# Side-chain edits at a nanobody interface with a CBS-domain protein

The target was a putative transcriptional regulator from Desulfallaceae with C-terminal CBS domains, and the sequence used may represent only part of the protein. The binder was a nanobody (VHH) of 119 residues.

Target sequence: MKNPYEKKVQDIMIPMYDYPTVSAKATLKDAVQVLMNAYNPQKNKPRTGRQCVFVVENNEMVGIFGINELLAAIEPHHVKGTIFGGTKGYNVWAMPVFWEGLFTERCAEVTNKQVIEYMRPIESYVDIKDTLLKAAYFMIQNNIDDVAVKDKGRIVGMIRRADLFKEITRLMISDVQMPNTADPNTMPYMGNLAVDTKSM

Starting nanobody: QVQLVESGGGLVQAGGSLRLSCAASGSISNSFQSGWYRQAPGKQRELVATIFNDGYTYYADSVKGRFTISRDNAKNTVYLQMNSLKPEDTAVYYCRHQETTGAYINDYWGQGTQVTVSS

Backbone model:
Amino acid sequence: MKNPYEKKVQDIMIPMYDYPTVSAKATLKDAVQVLMNAYNPQKNKPRTGRQCVFVVENNEMVGIFGINELLAAIEPHHVKGTIFGGTKGYNVWAMPVFWEGLFTERCAEVTNKQVIEYMRPIESYVDIKDTLLKAAYFMIQNNIDDVAVKDKGRIVGMIRRADLFKEITRLMISDVQMPNTADPNTMPYMGNLAVDTKSM
Amino acid sequence: QVQLVESGGGLVQAGGSLRLSCAASGSISNSFQSGWYRQAPGKQRELVATIFNDGYTYYADSVKGRFTISRDNAKNTVYLQMNSLKPEDTAVYYCRHQETTGAYINDYWGQGTQVTVSS
Repeated sequence: MKNPYEKKVQDIMIPMYDYPTVSAKATLKDAVQVLMNAYNPQKNKPRTGRQCVFVVENNEMVGIFGINELLAAIEPHHVKGTIFGGTKGYNVWAMPVFWEGLFTERCAEVTNKQVIEYMRPIESYVDIKDTLLKAAYFMIQNNIDDVAVKDKGRIVGMIRRADLFKEITRLMISDVQMPNTADPNTMPYMGNLAVDTKSM
Repeated sequence: QVQLVESGGGLVQAGGSLRLSCAASGSISNSFQSGWYRQAPGKQRELVATIFNDGYTYYADSVKGRFTISRDNAKNTVYLQMNSLKPEDTAVYYCRHQETTGAYINDYWGQGTQVTVSS
């Protein structure tokens, strides 16, 4: 069954023009400030895209920085034990004293580092005219919660797992009637597409 | 600091055309994006159109095919050509300009210009 009125990526994405942004040369402190303001928006500004920020370099979108990237940035430096002489080594992870104060120390160490060092580079894309299922497929296959959206070679927005869930909720719960087409011979997916399933 | 001044609003009959201008007090060649938003009474401000420094344009579905955004870097001005106007296009139209300055992204808004489309 094919729905000619099905929404596309462009219909549910968060456009970059309303998305919080930081310069690639900004510090992590600057990026955290922008992210924090997105969680607590000022009254007179549009409210969109608050779970991460886009990183801009030379007027181009080059990366994403959010809570996941921030937590990765403060990861401890030395997490392996070392064995000398073949007896055994203890992972420093197993010593409670190793963890004390380390969160505060790591935050202090990265505060003035540049966001470009810790961002997630944009490496996976969908097109603005792509189907929602293709976006979901990319999220699953790449184990990511969001996918950059391109139009004519330019990053123009982001589609998130939450955006897909909102549309799923609209379709399954909010009394939206799906087309009730019972003729499988007019639905190409029911016929010849089944023969090509192993190409994906 | 960049200041934005909108002009070209007014009263027009449905089906008519208007051209909005947004003059910037400084160069817009460094702009990351420039755009037009609108706010009708009792509604939230919404995007109408945006243009990026490389010329890429984006339009809200409600105006696609009827409105055209453009920019003239020599005049530091962004335009919105509005054709086939409808009463639902009635709103205050705001210009927005966003630019990168070193480690900062600066976000400027104009004061707005009224567009009224009579039926």

The site combined a helical turn carrying the target's M16 and Y17, strand residues T21 to S23 and V56, and a charged patch at D151 and R154. Numbering runs sequentially along each chain and follows no antibody scheme. Edited positions belong to the binder, and their contact partners to the target.

All structures and binding outcomes were computed, not measured. Each candidate was built on and compared with the baseline, the best design up to that point.

## CDR3 and CDR2 around the target's Y17 and R154

The first candidate combined R to D at position 96 with T to W at position 100. R96 had hydrogen-bonded to the backbone of Y17, while T100 had only grazed S23, V56 and N59. Predicted binding went down, and no reliable pose emerged. Aspartate cannot donate arginine's hydrogen bond and tryptophan may have crowded the surface, but neither edit was tested alone.

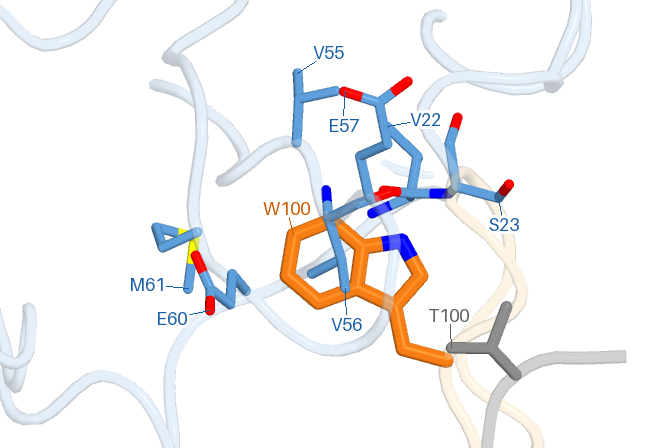
T to W at position 100, laid onto the baseline pose near the target's S23, V56 and M61, with the old side chain gray, the new one orange and target residues blue. These views use one predicted model apiece and draw its polar contacts as dashes; only those that persist from model to model count as bonds in the text.

The next carried T to N at position 50, D to S at position 54 and Y to W at position 56. T50 had rested on Y17, and D54 had formed a salt bridge with R154. Y56 had hydrogen-bonded to D151 and lain against D151, R154 and V156. The combination impaired modelled binding and left the pose uncertain. Disturbing three CDR2 contacts at once may have been too costly.

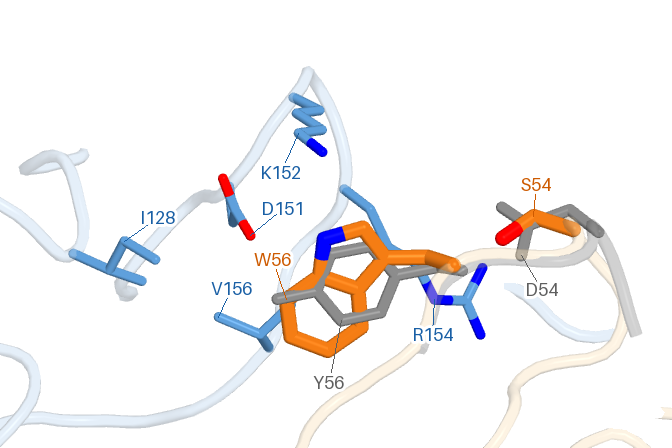
Y to W at position 56 and D to S at position 54, laid onto the baseline pose near the target's D151, R154 and V156.

S to L at position 31 was paired with Y to H at position 56. S31 had made no lasting contact, whereas Y56 had covered the D151 and R154 patch. Predicted binding after these edits was reduced, with no dependable pose. The shorter histidine might have fallen short of D151, although the leucine could also have contributed.

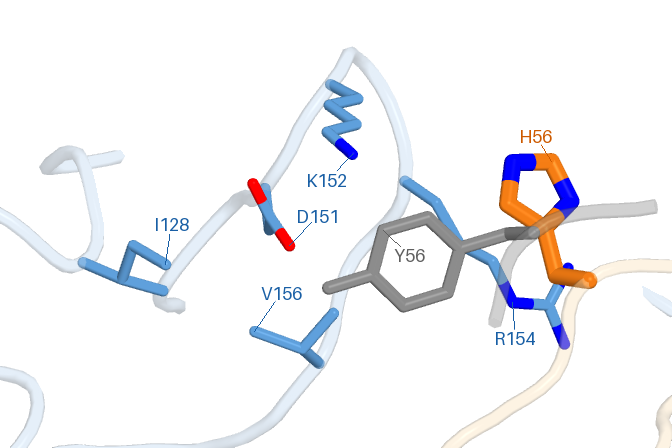
Y to H at position 56, near the target's D151, R154 and V156.

## The CDR3 loop and the strand from T21 to S23

Another candidate brought together Y to N at position 58, A to P at position 103 and I to F at position 105. Y58 had touched M13 and Y17, A103 had touched K25, and I105 had lain along T21, V22 and S23. Modelled engagement of the target waned, and the binder could not be placed with confidence. Asparagine removed an aromatic surface and proline restricted the loop backbone, either of which could have mattered.

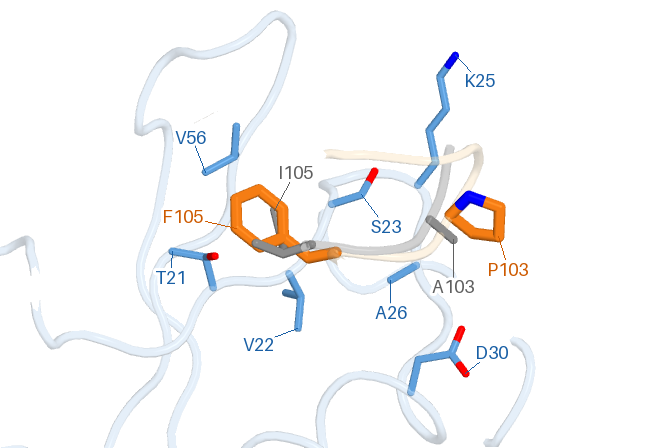
I to F at position 105 and A to P at position 103, near the target's T21, V22, S23 and K25.

R to K at position 96 came with T to D at position 100, replacing the hydrogen-bond donor to the Y17 backbone and the threonine that brushed S23, V56 and N59. The predicted affinity trailed that of the baseline, and the pose was unresolved. Keeping a positive charge at 96 was not enough in this pairing. Arginine's geometry may have mattered, or the new acid at 100 may have been unwelcome.

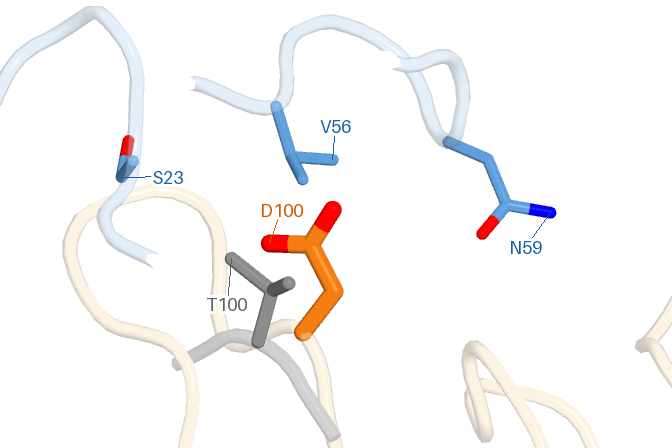
T to D at position 100, near the target's S23, V56 and N59.

I to F at position 105 was then tested alone, at the residue spanning T21, V22 and S23. The predicted outcome was an improvement, and this candidate became the baseline. F105 kept T21 and V22 and exchanged S23 for V56, suggesting that the longer, flat side chain bridged to a second hydrophobic surface. The earlier loss with F105 therefore probably arose from its companion edits.

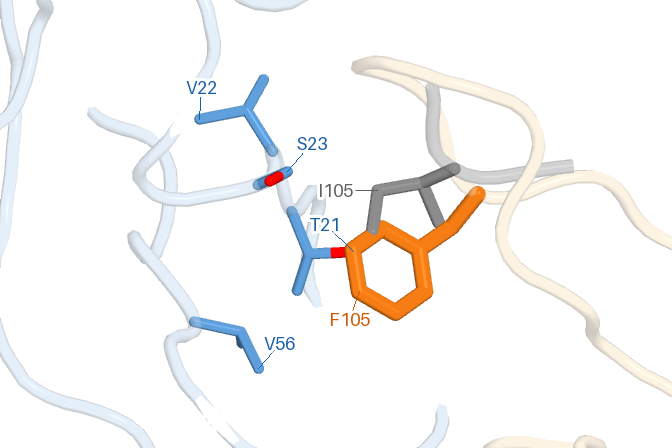
I to F at position 105, near the target's T21, V22, S23 and V56.

## Aromatic contacts and the surface around D30

The next edits were F to Y at position 32, Y to M at position 56 and A to F at position 103. In the updated baseline, F32 lay against M16, V56 and N59, and Y56 still held D151, R154 and V156. A103 shared a backbone hydrogen bond with S23 and touched A26 and D30. Computed binding fell sharply, without a credible pose. A buried hydroxyl at 32, a lost hydrogen bond at 56 and excess bulk at 103 were all possible causes.

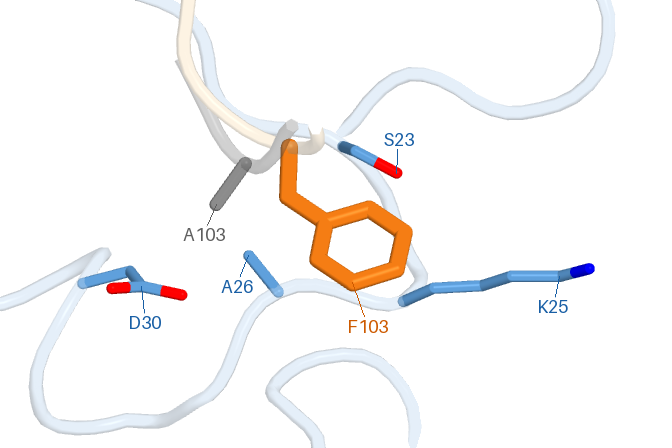
A to F at position 103, near the target's S23, K25, A26 and D30.

G to P at position 102 accompanied Y to G at position 104. G102 had skimmed S23, while Y104 had hydrogen-bonded to D30 and covered D30 and V34. The pair weakened predicted binding. P102 made no persistent contact, and G104 only brushed S23 and A26. The pose shifted: the binder's F32 reached T21 and its N53 reached N59, but its Q33 lost a hydrogen bond to the Y17 backbone. Uncovering D30 and V34 was a plausible cost, as was reshaping the loop.

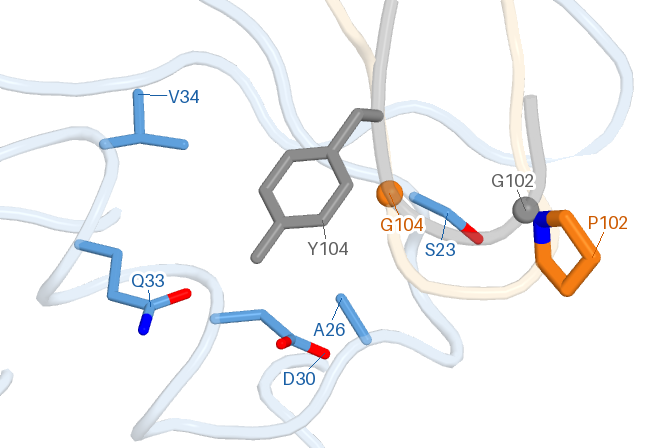
Y to G at position 104 and G to P at position 102, near the target's S23, A26, D30 and V34.

A further candidate carried F to L at position 52, Y to D at position 56 and Y to F at position 104. F52 had contacted M16, Y17 and R154, Y56 had bonded to D151, and Y104 to D30. Modelled binding after these edits was greatly reduced, and no trustworthy pose was obtained. The new aspartate may have been repelled by D151, and leucine offered less surface than F52. The effect of F104 could not be separated.

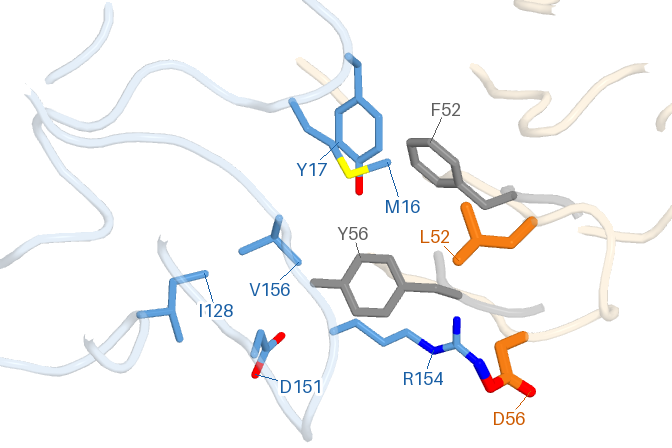
Y to D at position 56 and F to L at position 52, near the target's M16, Y17, D151 and R154.

Y to F at position 58 was combined with A to V at position 103. Y58 had rested on P15 and Y17, and A103 had bonded to the S23 backbone beside A26 and D30. Predicted engagement intensified, and both edits entered the baseline. F58 added V156 to its contacts, V103 kept the backbone bond and added packing against S23 and K25, and the binder's N53 gained a hydrogen bond to N59. Modest increases in hydrophobic contact probably helped, though neither edit could be credited separately.

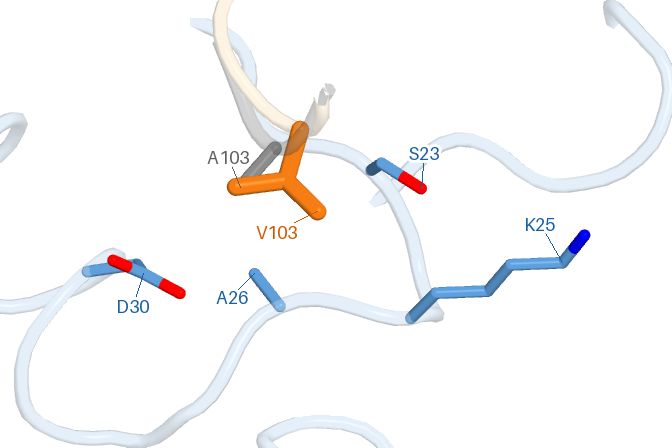
A to V at position 103, near the target's S23, K25, A26 and D30.

## CDR1, CDR2 and neighboring contacts

F to T at position 32 replaced a ring that had lain against M16 and V56. The computed affinity trailed the baseline's by a wide margin, and the pose became uncertain. As a lone edit, it suggested that a small polar residue could not cover this hydrophobic patch.

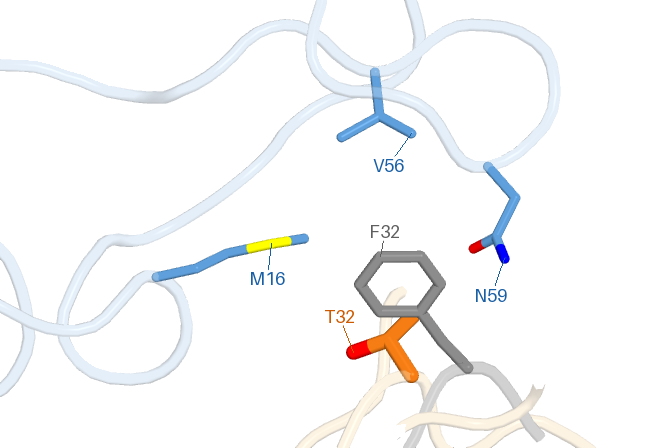
F to T at position 32, near the target's M16, V56 and N59.

Next came N to F at position 53, Y to Q at position 56 and Y to M at position 104. The original residues had hydrogen-bonded to N59, D151 and D30, respectively. The outcome for predicted engagement was a loss. F53 merely lay against N59, Q56 bonded to R154 instead, and M104 still covered D30 and V34. The binder's F105 gained S23, but F52 lost R154, F58 lost P15 and V103 lost D30. One new hydrogen bond apparently could not offset the combined losses.

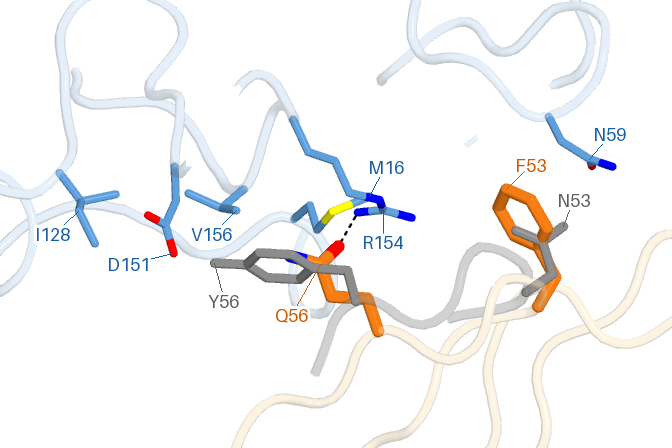
Y to Q at position 56 and N to F at position 53, near the target's N59, D151 and R154.

Q to I at position 33 altered a residue that had rested against Y17. Predicted binding dropped steeply, and no convincing pose was found. The branched side chain may have fitted poorly in these surroundings, but the contacts did not explain the size of the loss.

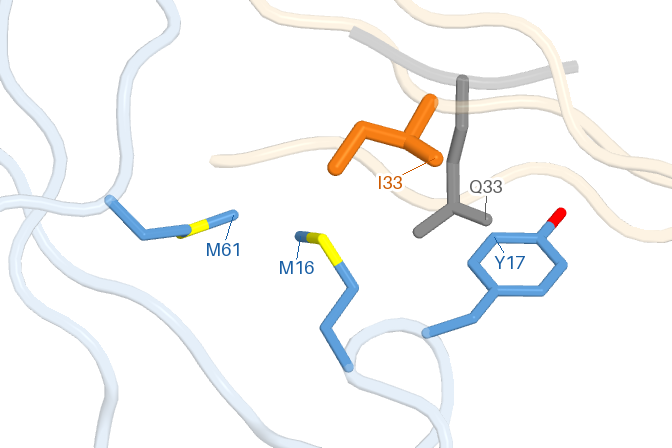
Q to I at position 33, near the target's M16, Y17 and M61.

D to G at position 54 was paired with F to Y at position 105. D54 had formed the salt bridge with R154, and F105 had covered T21, V22 and V56. Together they impaired computed binding. G54 made no stable contact, whereas Y105 retained its partners and added S23. The binder's F52 lost R154, and N53 went from hydrogen bonding with N59 to simple contact. A loosened CDR2 seemed the likelier cause, although a cost from the new hydroxyl remained possible.

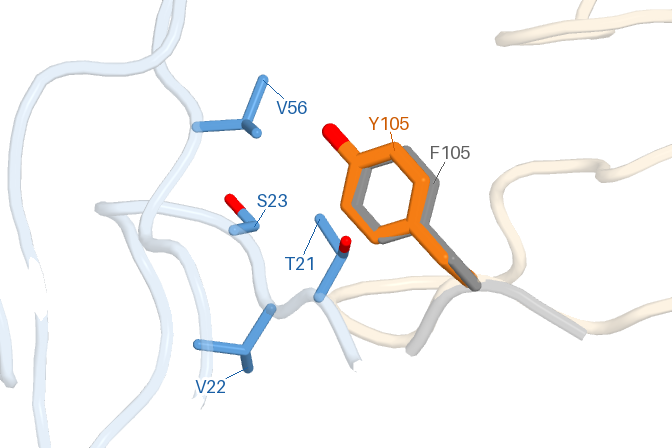
F to Y at position 105, near the target's T21, V22, S23 and V56.

F to W at position 52 enlarged the ring set among M16, Y17 and R154. Predicted binding after the edit was much reduced. W52 kept M16 and R154 but lost Y17, and the pose shifted. The binder's N53 lost its hydrogen bond to N59, and D54 no longer packed against R154. The indole was probably too large for this space.

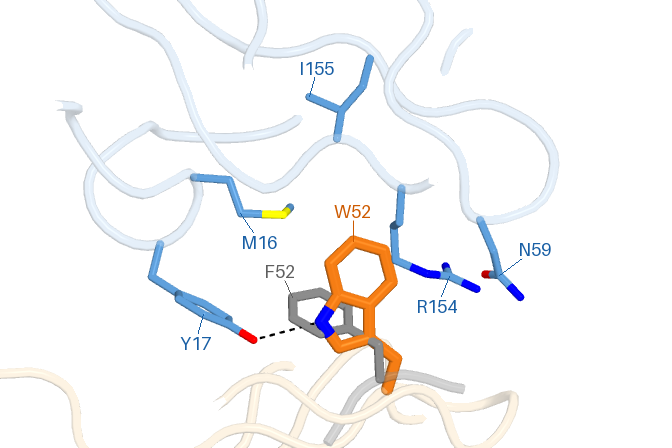
F to W at position 52, near the target's M16, Y17, N59 and R154.

D to Y at position 54 came with Y to I at position 56, replacing the salt bridge to R154 and the hydrogen bond to D151. Modelled engagement persisted about unchanged, and the baseline was retained. Y54 only grazed M16, N59 and R154, while I56 leaned on R154. The binder's F52 lost R154, but Y37 gained a hydrogen bond to D18, F58 reached M16, and D61 moved away from the like-charged D11. These changes may have compensated, so neither original polar contact appeared indispensable.

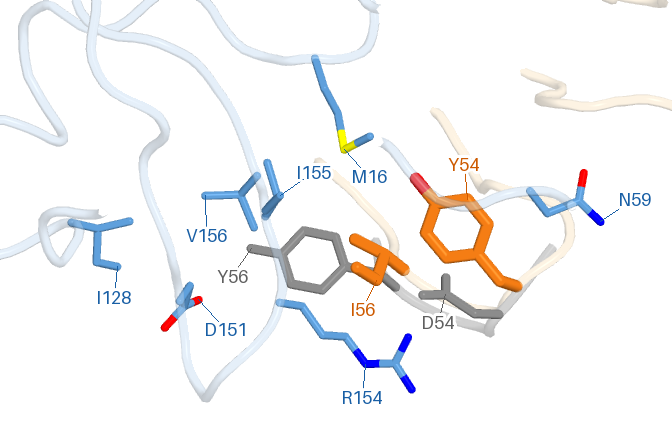
Y to I at position 56 and D to Y at position 54, near the target's M16, D151, R154 and V156.

Another candidate combined Q to I at position 33, Q to R at position 98 and Y to F at position 104. Q33 had touched Y17, Q98 had lacked a consistent partner, and Y104 had bonded to D30 while covering D30 and V34. The predicted affinity far exceeded that of the baseline, and all three edits were kept.

In a shifted pose, R98 lay against Y17 and hydrogen-bonded to T21 and to the backbones of Y17 and Y19. I33 touched Y17 and bonded to it through its own backbone, and F104 covered D30 and V34 without the hydroxyl. The binder's Y37 engaged Y17 and D18, and F32 traded M16 for M61, while T50 and F52 lost Y17. Because I33 alone had been strongly unfavorable, its effect evidently depended on context. The R98 network was a plausible source of the gain, but that edit was never isolated.

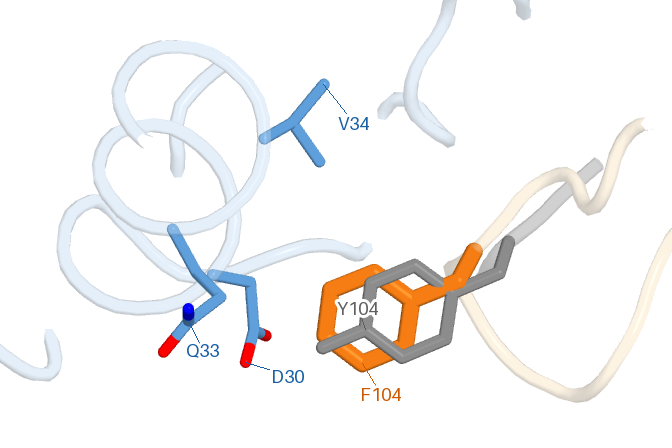
Y to F at position 104, near the target's D30, Q33 and V34.

## The assembled interface

That candidate was the best overall, with a confidently modelled interface and far better predicted binding than the starting nanobody. It differed from the start by I33, F58, R98, V103, F104 and F105.

Final nanobody: QVQLVESGGGLVQAGGSLRLSCAASGSISNSFISGWYRQAPGKQRELVATIFNDGYTFYADSVKGRFTISRDNAKNTVYLQMNSLKPEDTAVYYCRHRETTGVFFNDYWGQGTQVTVSS

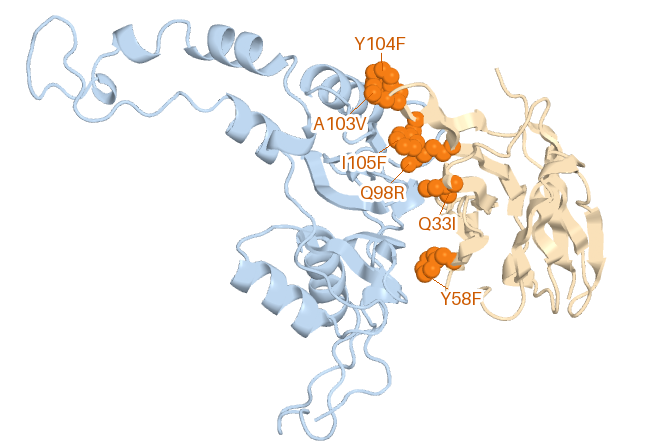
The whole final complex, with the target pale blue, the binder pale orange and side chains that differ from the start shown as orange spheres.

The predictions favored a binder that surrounded the target's Y17, packing against it with I33, Y37 and L47 and reaching its backbone with the long hydrogen-bond donors R96 and R98. Along CDR3, they favored a compact hydrophobic residue at 103 with its backbone bonded to S23, a large side chain at 104 over D30 and V34, and phenylalanine at 105 bridging T21, V22 and V56. Phenylalanine also suited 32, against V56 and M61, 52, between M16 and R154, and 58, near M13, I128 and V156. D54 and Y56 complemented the target's R154 and D151, although one joint replacement was tolerated.

The clearest edits to avoid were threonine at 32, tryptophan at 52 and isoleucine at 33 without its accompanying edits. Replacing R96, placing an acid at 56, putting proline at 102 or 103, and stripping the side chain from 104 were disfavored only within combinations, so those warnings were less certain.